# Mutations in a minibinder against a Mycobacteriaceae NlpC/P60 protein

The target is an NlpC/P60 domain-containing protein from Mycobacteriaceae.

Target sequence: MKTAFGAAVLLAAALSVAPAHADPSVVPAARTRIGSPYRWGAAGPDAFDCSGLVVWAYAQIGVQLPHSSEALAVGGQPITRDELAPGDIVTFYPNATHAAIYSGDGMVIHASKPGQPVAEVPLDQAGPFHNARHYS

Starting binder sequence: MKRLKVLGIQEYFEEDEEDPDKTYYVNRYKAEDEEGNEVEVTEEEAEELLEEKGIELVVEIDGKPVMIINLSEVESVEELFRRIANARLIHYRQ

This is the structural model for those sequences.
Amino acid sequence: MKTAFGAAVLLAAALSVAPAHADPSVVPAARTRIGSPYRWGAAGPDAFDCSGLVVWAYAQIGVQLPHSSEALAVGGQPITRDELAPGDIVTFYPNATHAAIYSGDGMVIHASKPGQPVAEVPLDQAGPFHNARHYS
Amino acid sequence: MKRLKVLGIQEYFEEDEEDPDKTYYVNRYKAEDEEGNEVEVTEEEAEELLEEKGIELVVEIDGKPVMIINLSEVESVEELFRRIANARLIHYRQ
Repeated sequence: MKTAFGAAVLLAAALSVAPAHADPSVVPAARTRIGSPYRWGAAGPDAFDCSGLVVWAYAQIGVQLPHSSEALAVGGQPITRDELAPGDIVTFYPNATHAAIYSGDGMVIHASKPGQPVAEVPLDQAGPFHNARHYS
Repeated sequence: MKRLKVLGIQEYFEEDEEDPDKTYYVNRYKAEDEEGNEVEVTEEEAEELLEEKGIELVVEIDGKPVMIINLSEVESVEELFRRIANARLIHYRQ
């Protein structure tokens, strides 16, 4: 139950500049899917491809994203690798053919390929880095 | 002339069954068969298509053709993948 911050949010809204970071709630949603099978074209709740996991996780916080890693690689706000925060999207390969959710501490959550369940792995094990995007 | 649609591409590394330290770069295609069903096309199947005459491949995004490739003009599966990938990326960057 996350009730402790409701009143503080109203008071703080005028006093803070929201950082250009993804909503952290995306990572808890994505973590619930670790172990789910890979299936091309799937966007959950029980199977995913790479961008389908991203789409599903962001849908849990009411954000609609395209089911395409290429589209994810050009939308939102571009950020550098050192600006990554939990929930941000990382894309991989020269043609942006893979996407993952940055989960913090150099790790990503992704649906990598057929035969591999959704997993949390070091970012450098998910593929060659392409770019990073912030989606609100 | 026969037209086939490609709806998407995917690339990933795959481990050798006998030596997990050896990995292979694998390309796959999401295509539409003659009945309108989405199917996955392997690299081997794509090579077979390059050997056939009279095939045009339509690169389609969101129901719209963005490129048409005459397969007789393509020399390799690697060139085919590169053309499709470039067309898709250019489309999304606009």

All structures and outcomes here are computed rather than measured, and real binding may differ.

## Leucine 89 to tryptophan and tyrosine 92 to aspartate

In the binder's second helix, Leu89 grazes target Asn95, while Tyr92 rests against target Ser68, Glu70 and Ala71. Following these mutations, predicted binding is greatly reduced. The variant has no reliable placement on the target. Aspartate may be repelled by target Glu70, but the two effects cannot be separated.

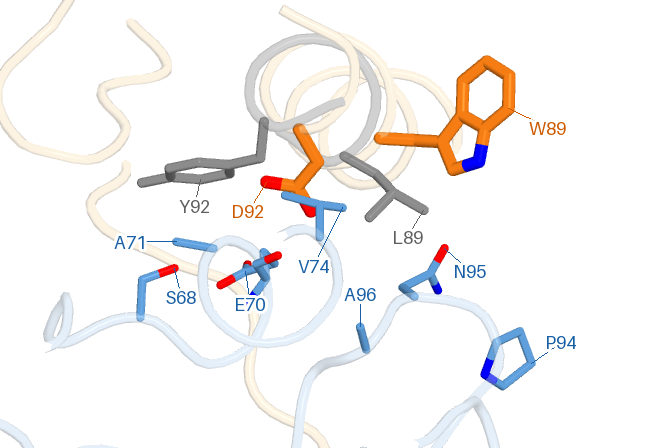
Leucine 89 to tryptophan and tyrosine 92 to aspartate, overlaid on the earlier pose, with old side chains gray, new ones orange and target residues, including Glu70 and Asn95, blue. Dashes in these pictures mark polar contacts in a single prediction; the text follows the consensus of the predictions, so the two can differ.

## Glutamate 11 to methionine

Glu11, in the binder's first strand, contacts target Tyr93 and Thr97 and hydrogen bonds to the latter. Versus the best design so far, still the starting sequence, the methionine variant is predicted to bind worse. Its position is uncertain, perhaps because methionine cannot replace the polar contact.

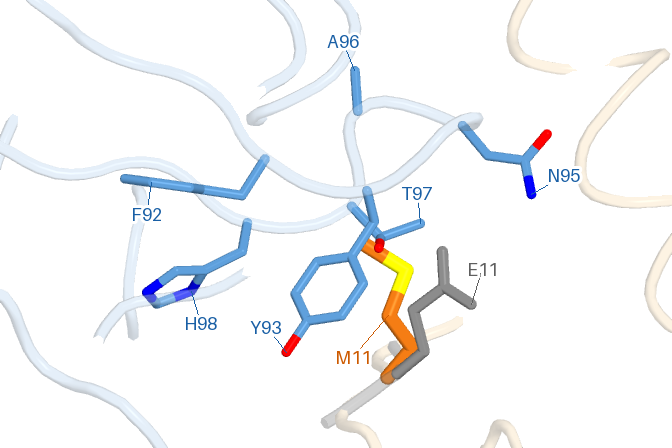
Glutamate 11 to methionine, overlaid on the earlier pose near target Tyr93 and Thr97.

## Tyrosine 92 to methionine

Binder Tyr92, which lies against target Ser68, Glu70 and Ala71, now changes alone. Methionine here sharply weakens predicted affinity. No dependable complex emerges, suggesting that this patch suits a broad, rigid ring better than a flexible chain.

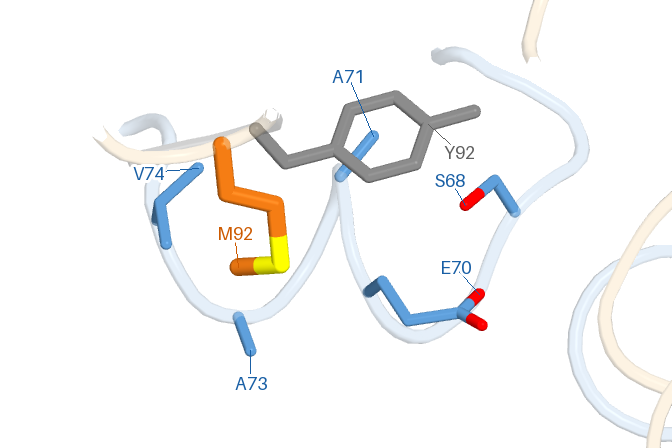
Tyrosine 92 to methionine, overlaid on the earlier pose near target Ser68, Glu70 and Ala71.

## Tyrosine 29 to phenylalanine

This mutation removes the hydroxyl from Tyr29, a residue in the binder's second strand that only brushes target Trp40. Against the best design so far, modelled binding is stronger, and Phe29 is carried forward.

The ring still makes little contact. Elsewhere, binder Arg88 and Leu89 settle against target Glu70 and Asn95, respectively, while binder Ile9 leaves target Thr97. The benefit may therefore come indirectly, from how the binder sits.

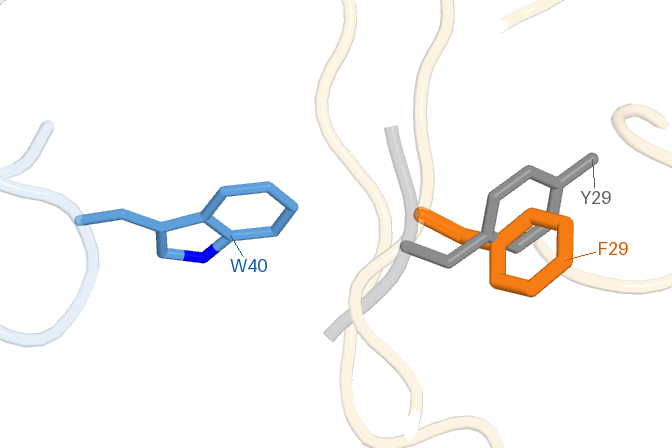
Tyrosine 29 to phenylalanine, beside target Trp40.

## Glutamine 10 to phenylalanine

Gln10, in the binder's first strand, hydrogen bonds to target Tyr38 and touches target Trp40. Following its mutation to phenylalanine, predicted binding is greatly reduced. The binding arrangement is unresolved, plausibly because the ring lacks the amide's hydrogen bonding groups.

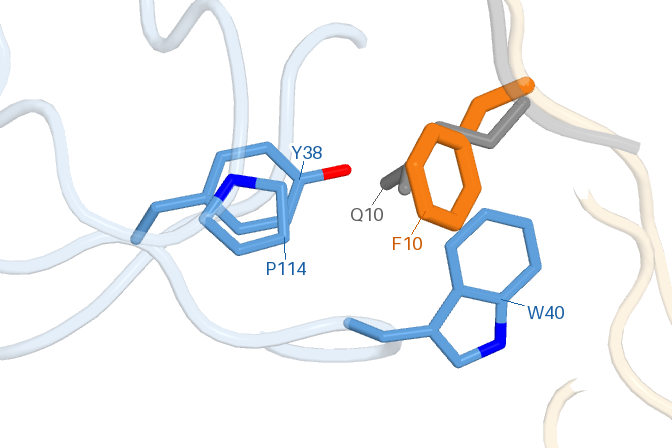
Glutamine 10 to phenylalanine, with target Tyr38, Trp40 and Pro114.

## Lysine 30 to tryptophan

Lys30, in the binder's second strand, lies against target Trp40. Versus the best design so far, the tryptophan variant is expected to bind far worse. It cannot be placed reliably. Aromatic rings can stack, but this site may lack room for another.

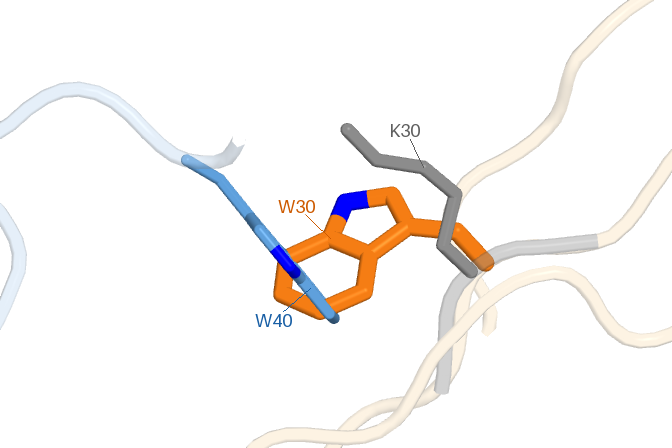
Lysine 30 to tryptophan, overlaid on the earlier pose beside target Trp40.

## Glutamine 10 to asparagine and alanine 85 to arginine

Binder Gln10 meets target Tyr38 and Trp40, and Ala85, in the second helix, touches target Asn95. Together, the mutations severely weaken predicted affinity, leaving no trustworthy complex. Asparagine may be too short for the hydrogen bond, or arginine too large for alanine's place.

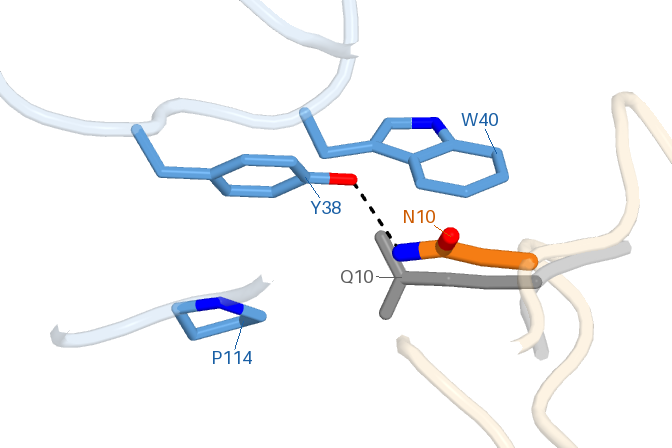
Glutamine 10 to asparagine, with target Tyr38, Trp40 and Pro114.

## Lysine 30 to tyrosine

Tyrosine replaces binder Lys30, which contacts target Trp40. Compared with the best design so far, computed binding is much weaker. As with tryptophan, the placement is uncertain, suggesting that bulky, rigid rings fit poorly here.

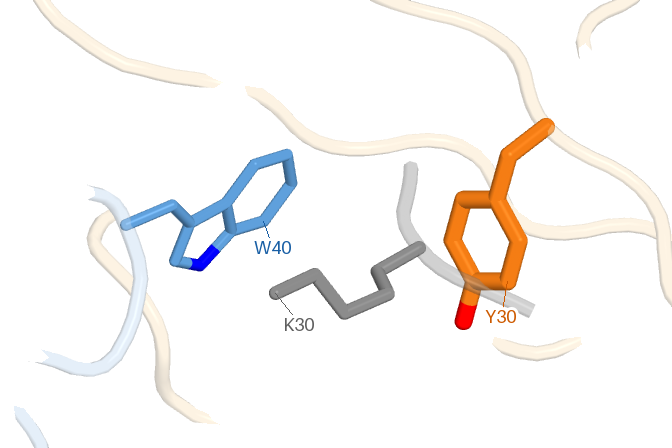
Lysine 30 to tyrosine, overlaid on the earlier pose beside target Trp40.

## Glutamate 11 to histidine

Binder Glu11 touches target Tyr93 and hydrogen bonds to target Thr97. Following its mutation to histidine, predicted binding is reduced. Histidine retains both the packing and the hydrogen bond, so the contacts do not explain the decline.

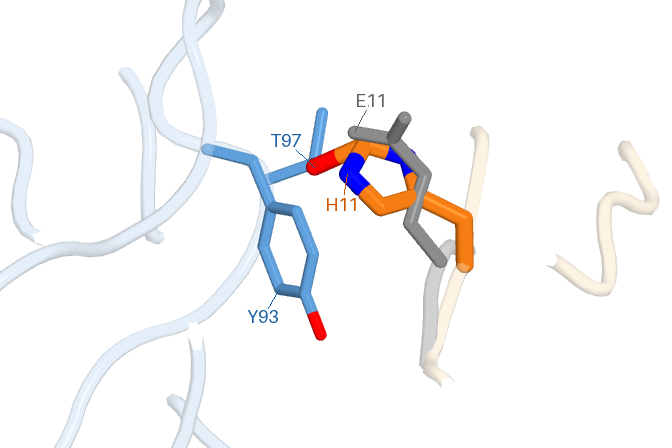
Glutamate 11 to histidine, with target Tyr93 and Thr97.

## Glutamate 11 to leucine

The same binder glutamate, beside target Tyr93 and Thr97, becomes leucine. Versus the best design so far, this variant is predicted to bind far worse. It finds no convincing position. Like methionine, leucine is nonpolar, and its branching may make it harder still to accommodate.

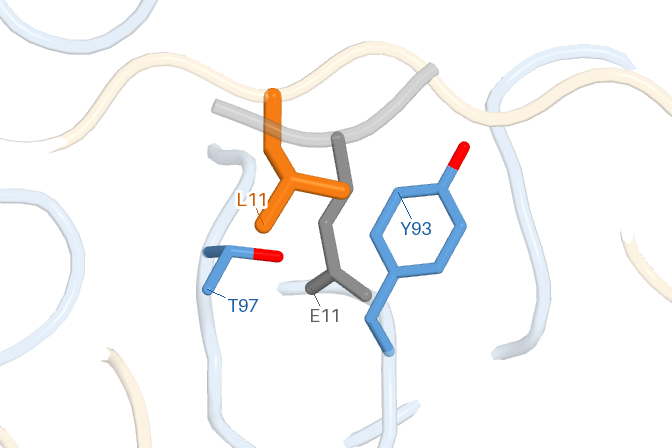
Glutamate 11 to leucine, with target Tyr93 and Thr97.

## Lysine 30 to leucine and arginine 93 to glutamate

Binder Lys30 contacts target Trp40, and Arg93, in the second helix, rests on target Val74. The paired mutations improve predicted affinity, and both are kept.

Leu30 maintains the contact with target Trp40, whereas Glu93 scarcely reaches target Val74. Leucine's nonpolar surface may suit the indole ring, or the binder's more negative charge may help. Neither mutation can be credited alone.

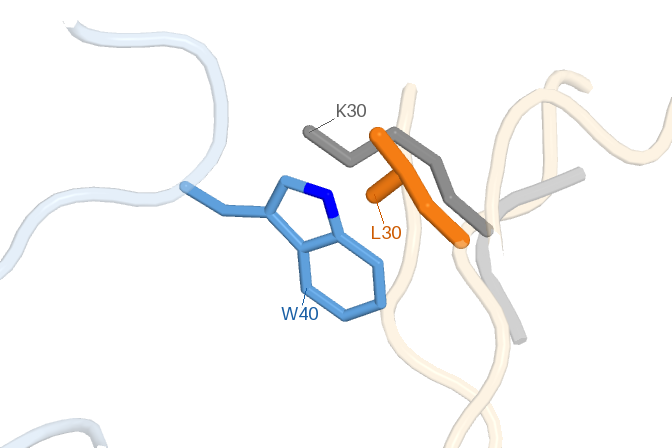
Lysine 30 to leucine, beside target Trp40.

## Phenylalanine 29 to asparagine and leucine 89 to asparagine

Binder Phe29 grazes target Trp40, and Leu89 now lies against target Glu70 and Asn95. Relative to the best design so far, modelled binding with two asparagines is much weaker. No reliable complex results. Losing either hydrophobic side chain could disturb packing, within the binder or at the interface.

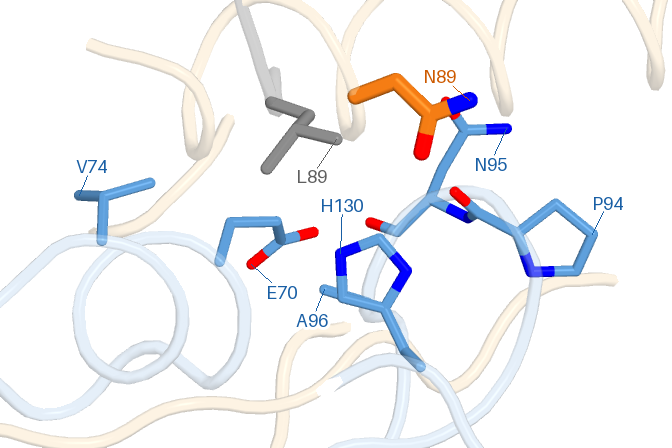
Leucine 89 to asparagine, overlaid on the earlier pose near target Glu70, Val74 and Asn95.

## Glutamine 10 to phenylalanine and glutamate 93 to leucine

Binder Gln10 engages target Tyr38 and Trp40, while Glu93 only brushes target Val74. Following both mutations, predicted binding is reduced.

Phe10 trades glutamine's contacts for target Pro114, and Leu93 rests on target Val74. Binder Ile9, Arg88 and Leu89 gain contacts with target Thr97, Trp40 and Val74, respectively. However, binder Tyr12 leaves target Pro114, binder Glu40 leaves target Trp40, and binder Glu14 loses its salt bridge to target Lys113. The added packing apparently does not repay these losses.

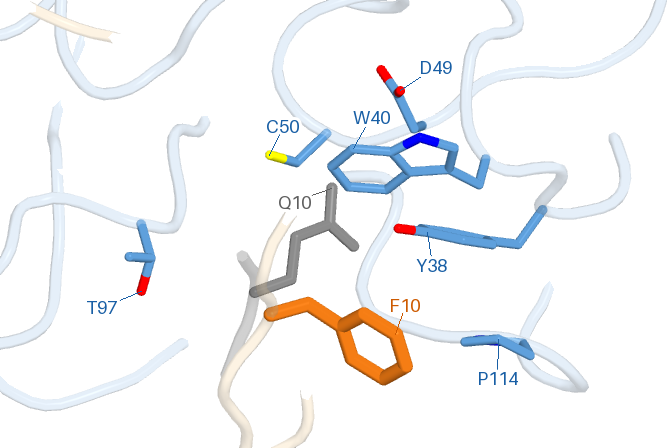
Glutamine 10 to phenylalanine, with target residues including Tyr38, Trp40 and Pro114.

## Glutamate 11 to serine

Serine replaces binder Glu11, the neighbor of target Tyr93 and hydrogen bond partner of target Thr97. Versus the best design so far, the variant is predicted to bind far better, and Ser11 is carried forward.

Serine keeps those interactions and adds a backbone-to-backbone hydrogen bond with target Thr97. Binder Ile9 regains its contact with that threonine, while binder Gln10 and Asn86 gain hydrogen bonds to target Asp49 and Asn95, respectively. A small polar side chain probably lets the strand approach more closely than glutamate, histidine, methionine or leucine allows.

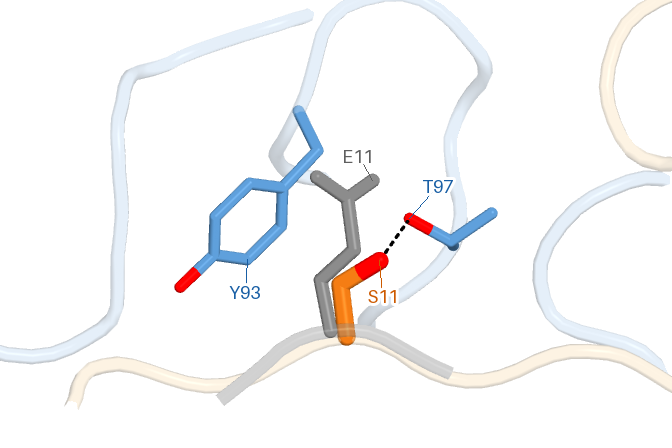
Glutamate 11 to serine, with target Tyr93 and Thr97.

## Glutamate 40 to phenylalanine

Glu40, in the binder's third strand, lies against the target's Trp40. Phenylalanine here greatly weakens predicted affinity. The new ring still touches the tryptophan, and binder Glu93 gains packing against target Val74, so the contacts leave this loss unexplained.

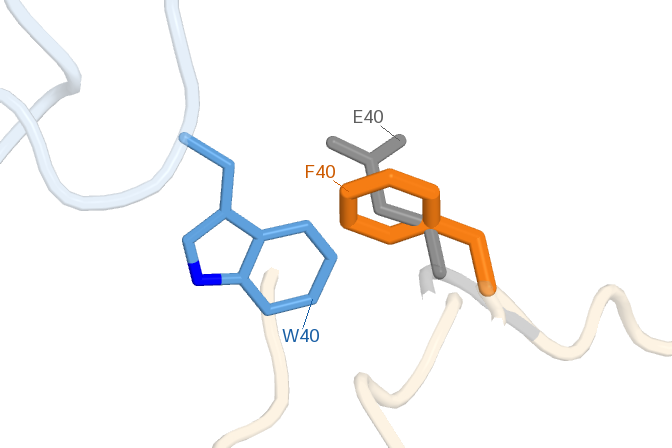
Glutamate 40 to phenylalanine, beside target Trp40.

## Leucine 30 to lysine

Binder Leu30, which rests on target Trp40, reverts to lysine. Against the best design so far, computed binding is about equivalent, and leucine stays.

Lysine contacts the same tryptophan and hydrogen bonds to its backbone. Either nonaromatic side chain seems acceptable. This hints that Glu93 contributed to the earlier paired gain, although Ser11 has since changed the background.

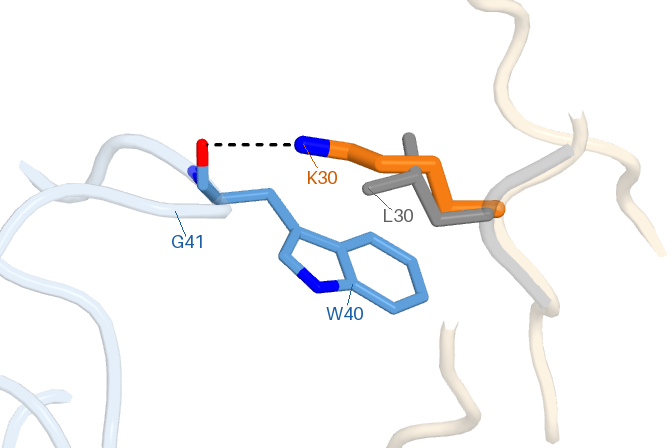
Leucine 30 to lysine, with target Trp40 and Gly41.

## Arginine 82 to glutamate

Arg82, in the binder's second helix, has no consistent contact with the target. Following its mutation to glutamate, predicted binding is essentially unaltered, and arginine stays. Glu82 hydrogen bonds to target Asn95 while binder Asn86 loses its bond to that residue, so the changes may cancel.

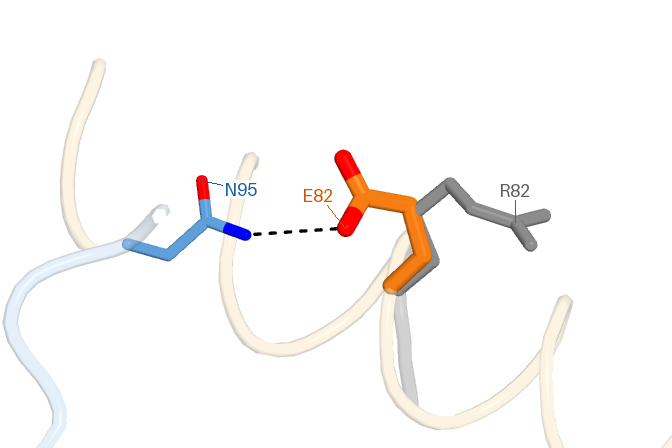
Arginine 82 to glutamate, beside target Asn95.

## What the target wants from a binder

The best design overall carries glutamate 11 to serine, tyrosine 29 to phenylalanine, lysine 30 to leucine and arginine 93 to glutamate. Its interface is modelled with confidence, and it is predicted to bind far better than the starting design.

Final binder sequence: MKRLKVLGIQSYFEEDEEDPDKTYYVNRFLAEDEEGNEVEVTEEEAEELLEEKGIELVVEIDGKPVMIINLSEVESVEELFRRIANARLIHYEQ

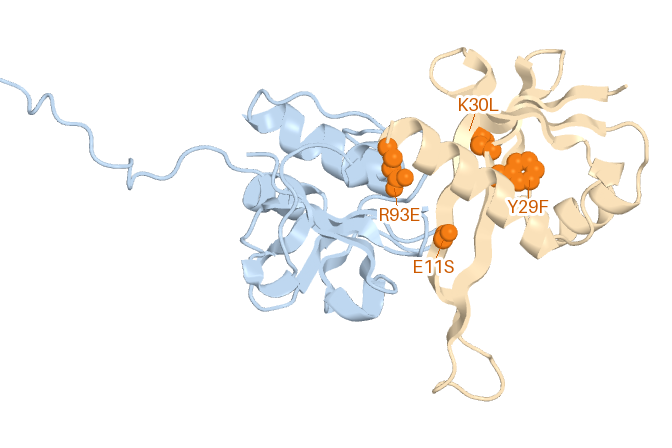
The whole final complex, with the target pale blue, the binder pale orange and side chains that differ from the start as orange spheres.

The binder's first strand carries much of the interface. The predictions favor glutamine at position 10, reaching target Tyr38 and Asp49, and a small polar serine at 11, where the backbone pairs with target Thr97. Further along, binder Tyr12 rests on target Lys113 and Pro114, and binder Glu14 forms a salt bridge with that lysine. Binder Phe13 covers target Gln125 through Pro128 and makes backbone hydrogen bonds to target Tyr93 and Lys113. Alternatives at positions 12 to 14 remain untested.

Binder Arg28, Leu30 and Glu40 gather around target Trp40. Here the predictions favor leucine or lysine at 30 and glutamate at 40, with phenylalanine nearby at 29. In the second helix, they favor tyrosine at 92, against target Glu70 and Ala71. Binder Arg88 forms a salt bridge with target Glu70, and binder Ala85, Asn86 and Leu89 meet target Asn95, though none of these is tested alone.

The predictions argue against aromatic rings at binder positions 10, 30 and 40, larger or nonpolar side chains at 11, and loss of the ring at 92. Overall, they favor a close, hydrogen-bonded fit over added hydrophobic bulk.